User: The target is a DUF952 domain-containing protein from Demequina.

Target sequence: MTILHVTRRTDWEAGRDAGSYELSGRDLTLADEGFIHFSYPHQCAATAARIWPDQPADLVVLVVDEEKARGAGVEVVDEGSTELFPHLYGALLPAWVDDVLPATWVEGAFTW

Starting antibody Fv, numbered sequentially along each chain: VH: QVQLVQSGGGVVQPGRSLKLSCLASGYKSKSYDMNWVKQRPGRGLEWIGRIDMFDGAKHYNQDFKDRFTISRDKSKNTLYLQMNSLRPEDTAVYYCAREQGYRKTDWGQGTLVTVSS VL: DIQMTQSPSTLSASVGDRVTITCKASENIGTKLSWYQQKPGKAPKLLIYGASNLQTGVPSRFSGSGSGTDFTLTISSLQPDDFATYYCGQRYSFTHTFGQGTKVEVK

All structures and binding outcomes here come from a prediction model, not from measurement.

What does heavy K30L do?

Expert: It is predicted to be tolerated, with no real change. The CDR-H1 lysine only grazes target L28 and E33, whereas leucine packs against L28 and hydrogen-bonds to E33 through its backbone. These contacts bring no clear benefit, so the starting design remains the running best.

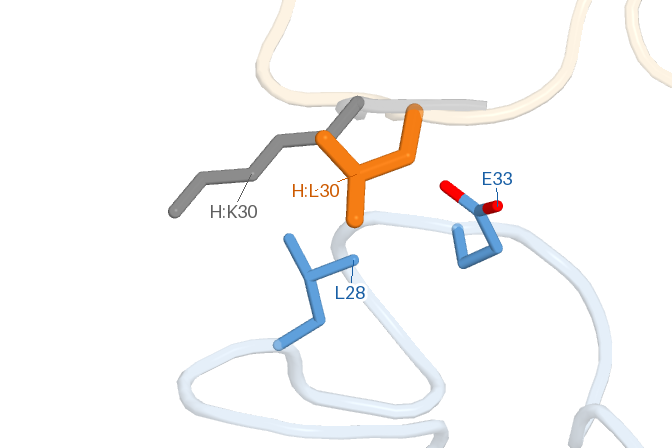
Heavy K30L beside target L28 and E33, with the old side chain gray, the new one orange and target residues blue. These views use one predicted model apiece and draw its polar contacts as dashes; the text goes by what most predictions agree on, which may be fewer bonds.

User: What about heavy R50T/G101F?

Expert: This pair is predicted to be severely damaging and is dropped. Heavy R50 in CDR-H2 lies at the edge of target G80 and S81, and heavy G101 in CDR-H3 brushes target F35, E79 and Y89. The candidate cannot be placed reliably. A phenyl ring may crowd the glycine's site, but the two effects cannot be separated.

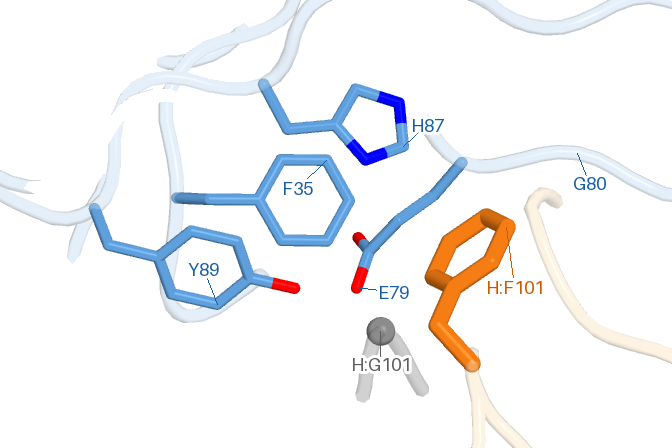
Heavy G101F with target F35, E79, G80, H87 and Y89.

User: And heavy R103Y with light F94P?

Expert: Predicted affinity falls sharply, and no dependable binding mode emerges. Heavy R103 forms a salt bridge with target E75 and rests on Y89, while light F94 in CDR-L3 covers target S81 through L84. Tyrosine lacks the charge and proline lacks the broad ring, so either loss could matter. Neither is kept.

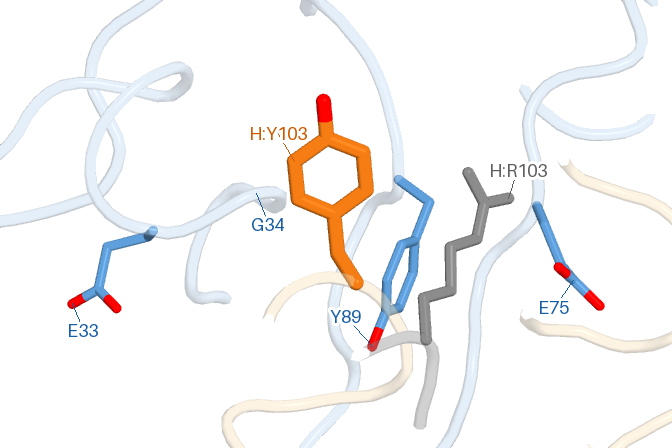
Heavy R103Y with target E33, G34, E75 and Y89.

User: How does heavy S31A/R103K fare?

Expert: It is expected to be a much weaker binder, with an uncertain pose, and is set aside. Heavy S31 makes only glancing contact with target E33 and H37. Lysine keeps the charge at heavy 103 but may not reproduce arginine's fit against target E75 and Y89, though the alanine could also contribute.

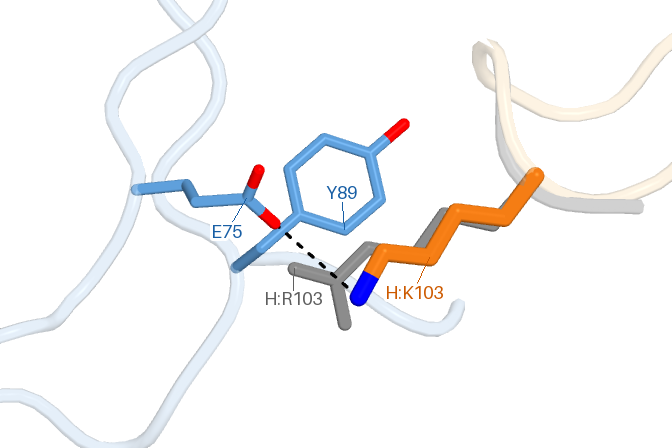
Heavy R103K beside target E75 and Y89.

User: What happens with heavy G101I and light F94I?

Expert: The combination is computed to be highly unfavorable, so the running best stands. The model finds no convincing complex. Isoleucine adds branched bulk near target F35, E79 and Y89 in the heavy chain, and replaces the flat ring on target S81 through L84 in the light chain. Either could be responsible.

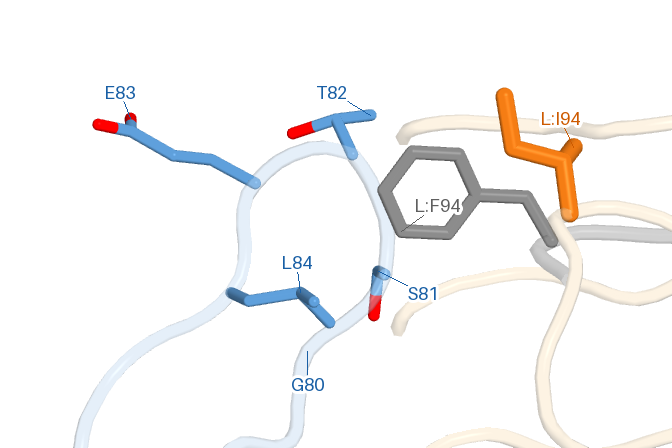
Light F94I laid onto the earlier design's pose, with target G80 through L84.

User: What does heavy K30Y/A57N give?

Expert: Predicted affinity stays about level. Heavy Y30 reaches further than lysine, hydrogen-bonding to the backbone of target R26 and packing on target L28 and I51. In CDR-H2, heavy N57 turns a faint contact with target T82 into packing and a hydrogen bond. The extra contacts do not explain the flat result, and the pair is not carried forward.

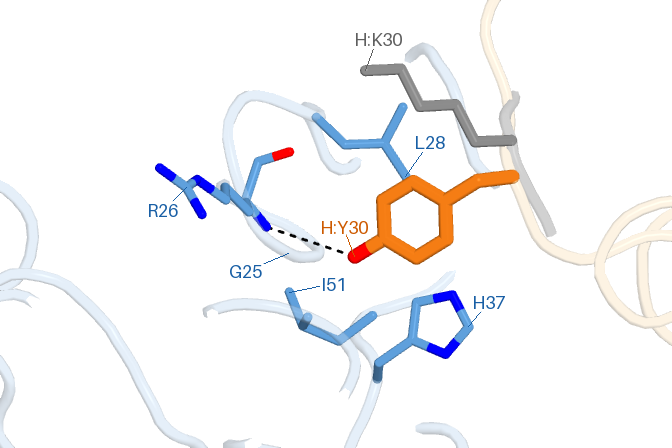
Heavy K30Y with target G25, R26, L28, H37 and I51.

User: And heavy G101D alone?

Expert: It is far less likely to bind, by the model, and is discarded. No reliable pose remains, and here the glycine substitution alone is responsible. Aspartate could be repelled by target E79. However, the uncharged replacements also appear in poor candidates, which suggests a lack of room or a loop shape that needs glycine.

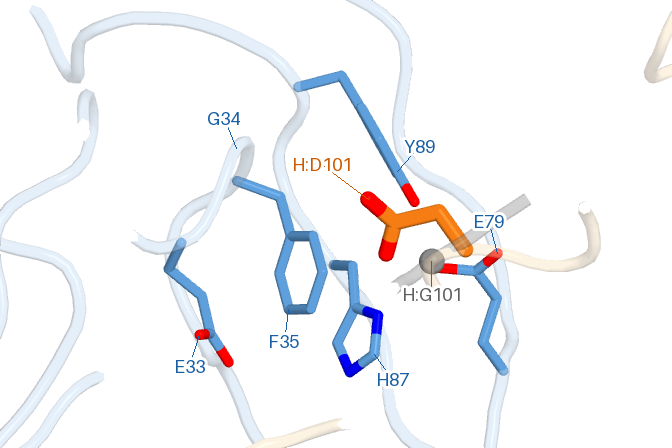
Heavy G101D laid onto the earlier design's pose, with target E33, G34, F35, E79, H87 and Y89.

User: What is the effect of heavy Y102K?

Expert: It is predicted to be very damaging. This CDR-H3 tyrosine hydrogen-bonds to target E75, packs against V77, E79 and Y89, and makes backbone hydrogen bonds to E79 and Y89. With lysine, the binder has no well-defined placement. A positive charge apparently cannot replace the ring, even among acidic neighbors, so tyrosine stays.

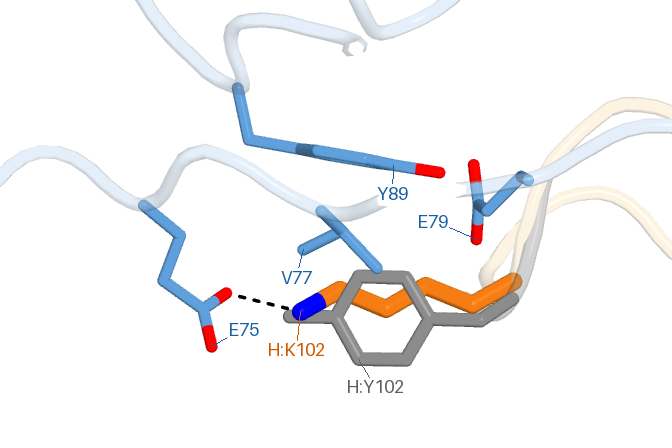
Heavy Y102K with target E75, V77, E79 and Y89.

User: What about heavy S31F/D33L?

Expert: This pair is predicted to be advantageous and becomes the running best. Where serine hardly reaches the target, heavy F31 packs on target L28, H37 and I51. Heavy L33 trades aspartate's hydrogen bond to target S81 for packing against it.

The surroundings shift too. Heavy D52 and H59 lose their hydrogen bonds to target S81, while heavy R50 packs on it and the heavy A57 backbone bonds to it. Heavy K28 gains a salt bridge with target D32. Covering a nonpolar patch and removing a charge near an acidic surface could both help, but neither substitution is tested alone.

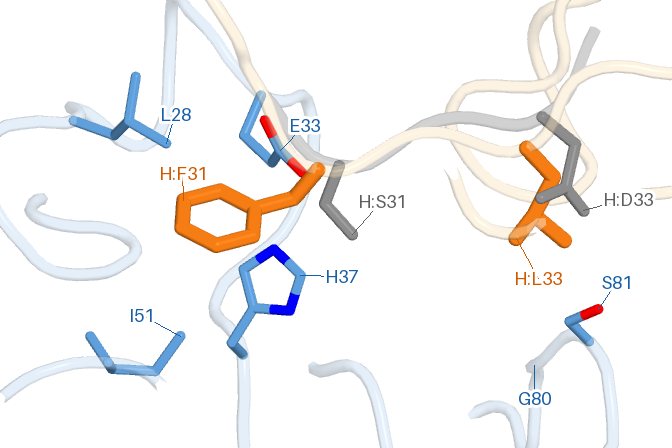
Heavy S31F/D33L with target L28, E33, H37, I51, G80 and S81.

User: How does heavy I51L/G101A compare with that?

Expert: Predicted affinity falls steeply, and the running best is unchanged. Heavy I51 only skims target S81, and alanine adds just a methyl group near target F35, E79 and Y89, yet the model cannot settle on a pose. This fits a need for glycine at heavy 101, although the leucine may share the blame.

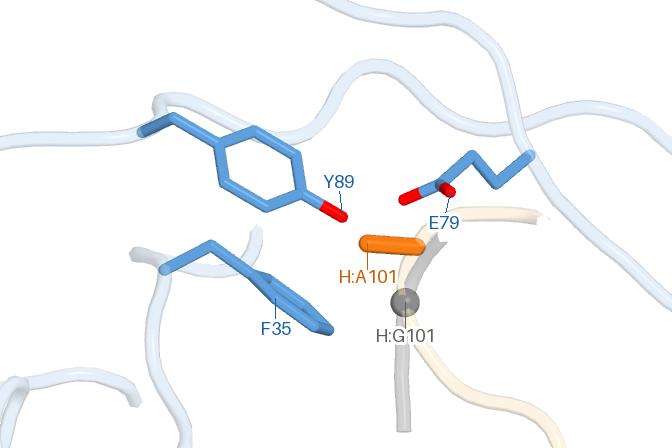
Heavy G101A laid onto the earlier design's pose, with target F35, E79 and Y89.

User: And heavy K58T with light T95D?

Expert: The candidate is computed to be favorable and takes over as the running best. Heavy 58 grazes target T82 both before and after, and light 95 has no consistent target contact in either form. Nearby, heavy R50 gains a hydrogen bond to target S81, heavy D55 packs on target R50, and heavy H59 packs on target T82. The heavy A57 backbone bond to target S81 is lost. The benefit is probably indirect and cannot be assigned to either substitution.

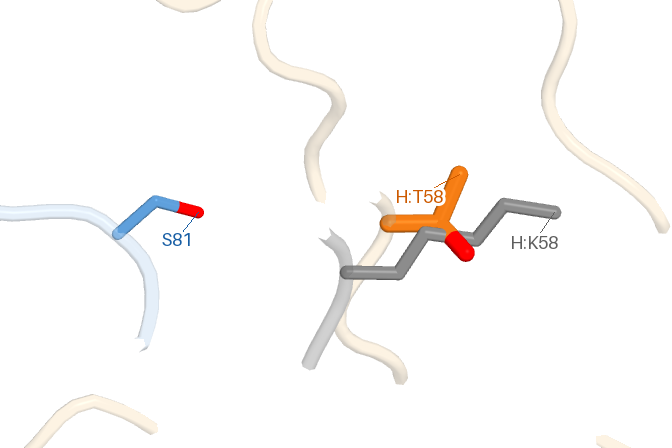
Heavy K58T near target S81.

User: What does light F94N do?

Expert: It is expected to be a weaker binder and is not kept. Phenylalanine lies across the target loop from G80 to L84, whereas the smaller, polar asparagine only brushes S81, T82 and L84. Heavy A57 and T58 gain backbone hydrogen bonds to that loop, and heavy L33 packs on target G80. However, heavy R50 loses a hydrogen bond to target S81, and heavy D55 loses its packing and salt bridge with target R50. The loop seems to favor a broad aromatic surface.

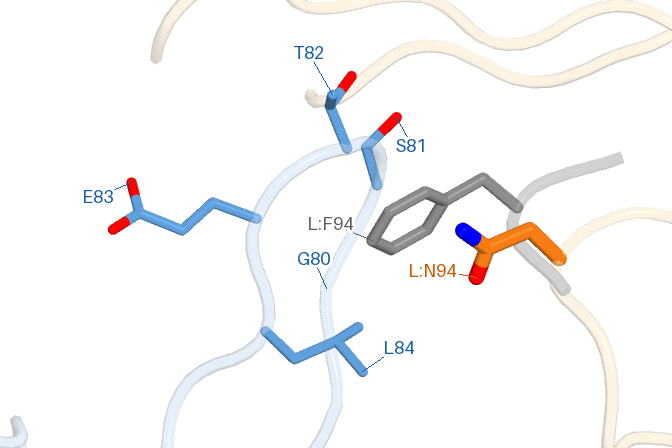
Light F94N with target G80 through L84.

User: What about heavy F31Y/R103F?

Expert: This is computed to be strongly unfavorable, so both are dropped. Heavy Y31 still packs on target L28, exchanges target I51 for E33 and H37, and adds a backbone hydrogen bond to E33. Heavy F103 keeps the packing on target Y89 but cannot form the salt bridge with E75. Heavy S29, F54 and H59 also lose packing. The missing salt bridge is a plausible cause, though its effect is not isolated.

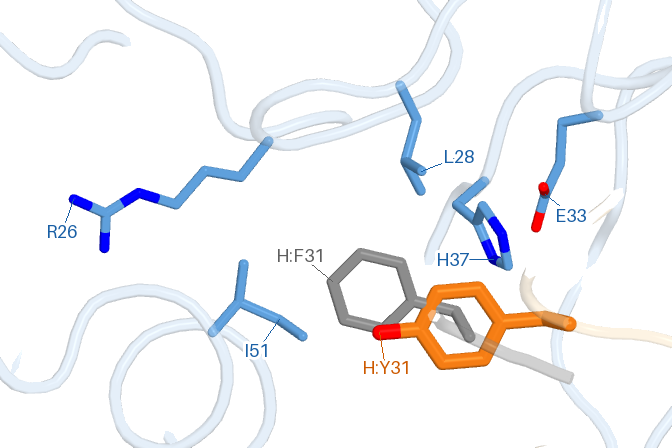
Heavy F31Y with target R26, L28, E33, H37 and I51.

User: How does light H96S fare?

Expert: It is more likely to bind, by the model, and becomes the running best. Neither histidine nor serine makes lasting contact with the target. Instead, light R91 gains a hydrogen bond to the backbone of target G80, while heavy S29 loses its packing on target L28. The smaller side chain may give CDR-L3 room to settle differently.

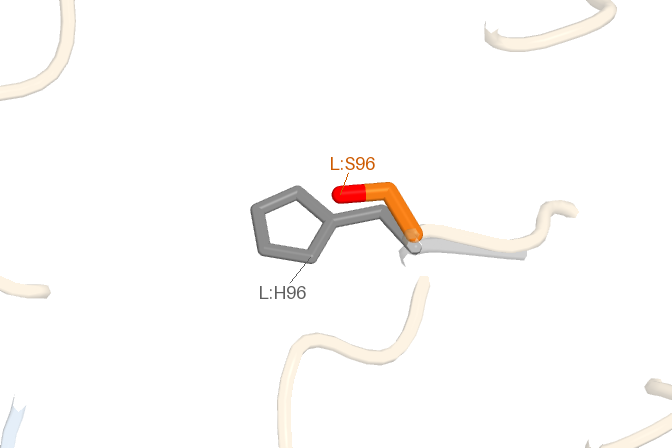
Light H96S, with no target residue close enough to be drawn.

User: And heavy S29L/Q100H?

Expert: The pair is predicted to be badly damaging and is set aside. Heavy S29 hydrogen-bonds to target E33, and heavy Q100 packs on E33 while bonding to the backbone of target D32 and E33. Leucine has no hydroxyl, and histidine may not match glutamine's reach. The pose becomes unreliable, perhaps because both holds on E33 are disturbed.

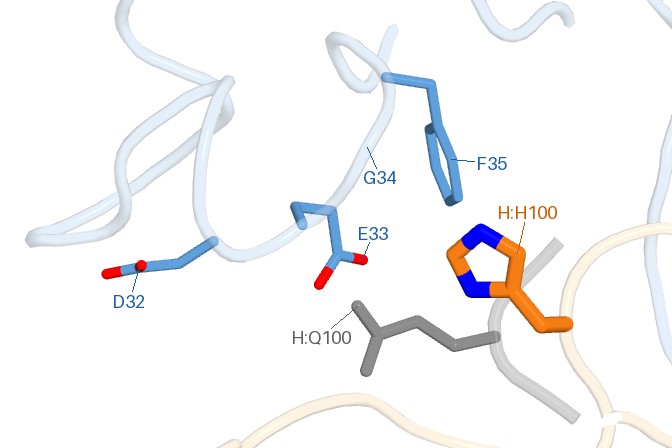
Heavy Q100H laid onto the earlier design's pose, with target D32, E33, G34 and F35.

User: What happens with heavy Y102L?

Expert: Predicted affinity falls, so tyrosine is retained. Leucine keeps the packing and backbone hydrogen bond with target E79, but loses tyrosine's contacts with target E75, V77 and Y89. Together with the lysine result, this suggests that nonpolar bulk does part of the job, while the ring and hydroxyl supply the rest.

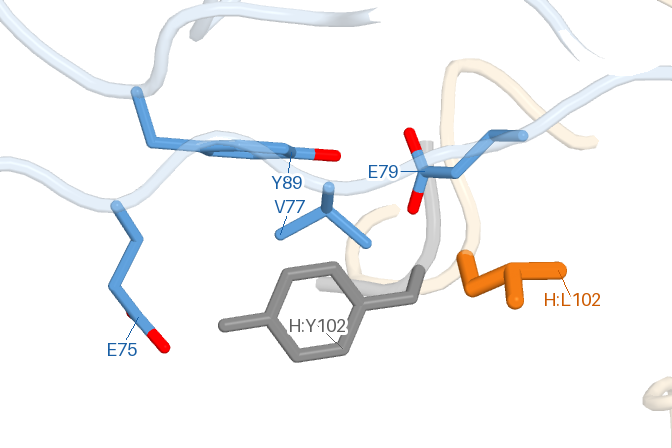
Heavy Y102L with target E75, V77, E79 and Y89.

User: What about heavy K104N?

Expert: It is expected to be a far weaker binder and is not adopted. This CDR-H3 lysine has only marginal contact with target A31 through G34, yet asparagine leaves no trustworthy pose. Direct contacts do not account for so large a drop. The positive charge may complement target D32 and E33 from a distance, or lysine may support the loop's shape.

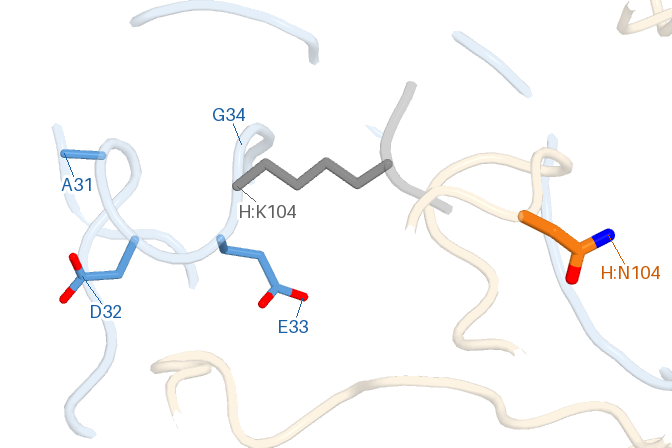
Heavy K104N laid onto the earlier design's pose, with target A31 through G34.

User: Which design is best overall?

Expert: The best carries heavy S31F/D33L/K58T and light T95D/H96S. It is expected to be a much stronger binder than the starting design, and its interface is predicted with confidence.

Final sequence: VH: QVQLVQSGGGVVQPGRSLKLSCLASGYKSKFYLMNWVKQRPGRGLEWIGRIDMFDGATHYNQDFKDRFTISRDKSKNTLYLQMNSLRPEDTAVYYCAREQGYRKTDWGQGTLVTVSS VL: DIQMTQSPSTLSASVGDRVTITCKASENIGTKLSWYQQKPGKAPKLLIYGASNLQTGVPSRFSGSGSGTDFTLTISSLQPDDFATYYCGQRYSFDSTFGQGTKVEVK

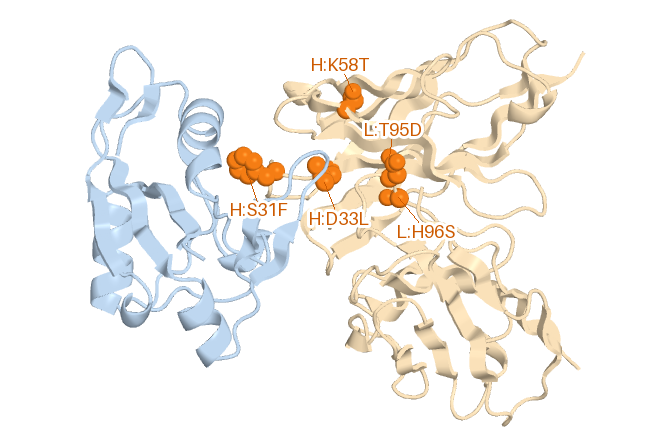
The final complex, with the target pale blue, the binder pale orange and the side chains that differ from the start as orange spheres.

User: What does this target want from a binder?

Expert: The predictions favor keeping heavy 100 to 104 intact. That means glutamine against the backbone of target D32 and E33, glycine at 101, tyrosine across target E75, V77, E79 and Y89, arginine paired with E75, and lysine at 104. Single substitutions support G101, Y102 and K104, while the evidence for Q100 and R103 comes from pairs.

Around that core, they favor an aromatic ring at light 94 over target G80 through L84, and heavy F31 with L33 against target L28, I51 and S81. Heavy T58 with light D95, and the small serine at light 96, appear to help indirectly. In the final model, heavy K28 and D55 add salt bridges to target D32 and R50, respectively.

Extra contacts at heavy 30 and 57 bring no predicted gain. The changes to avoid are adding a side chain at heavy 101, removing the ring at heavy 102 or light 94, and replacing the positively charged CDR-H3 residues that face the target's acidic surface.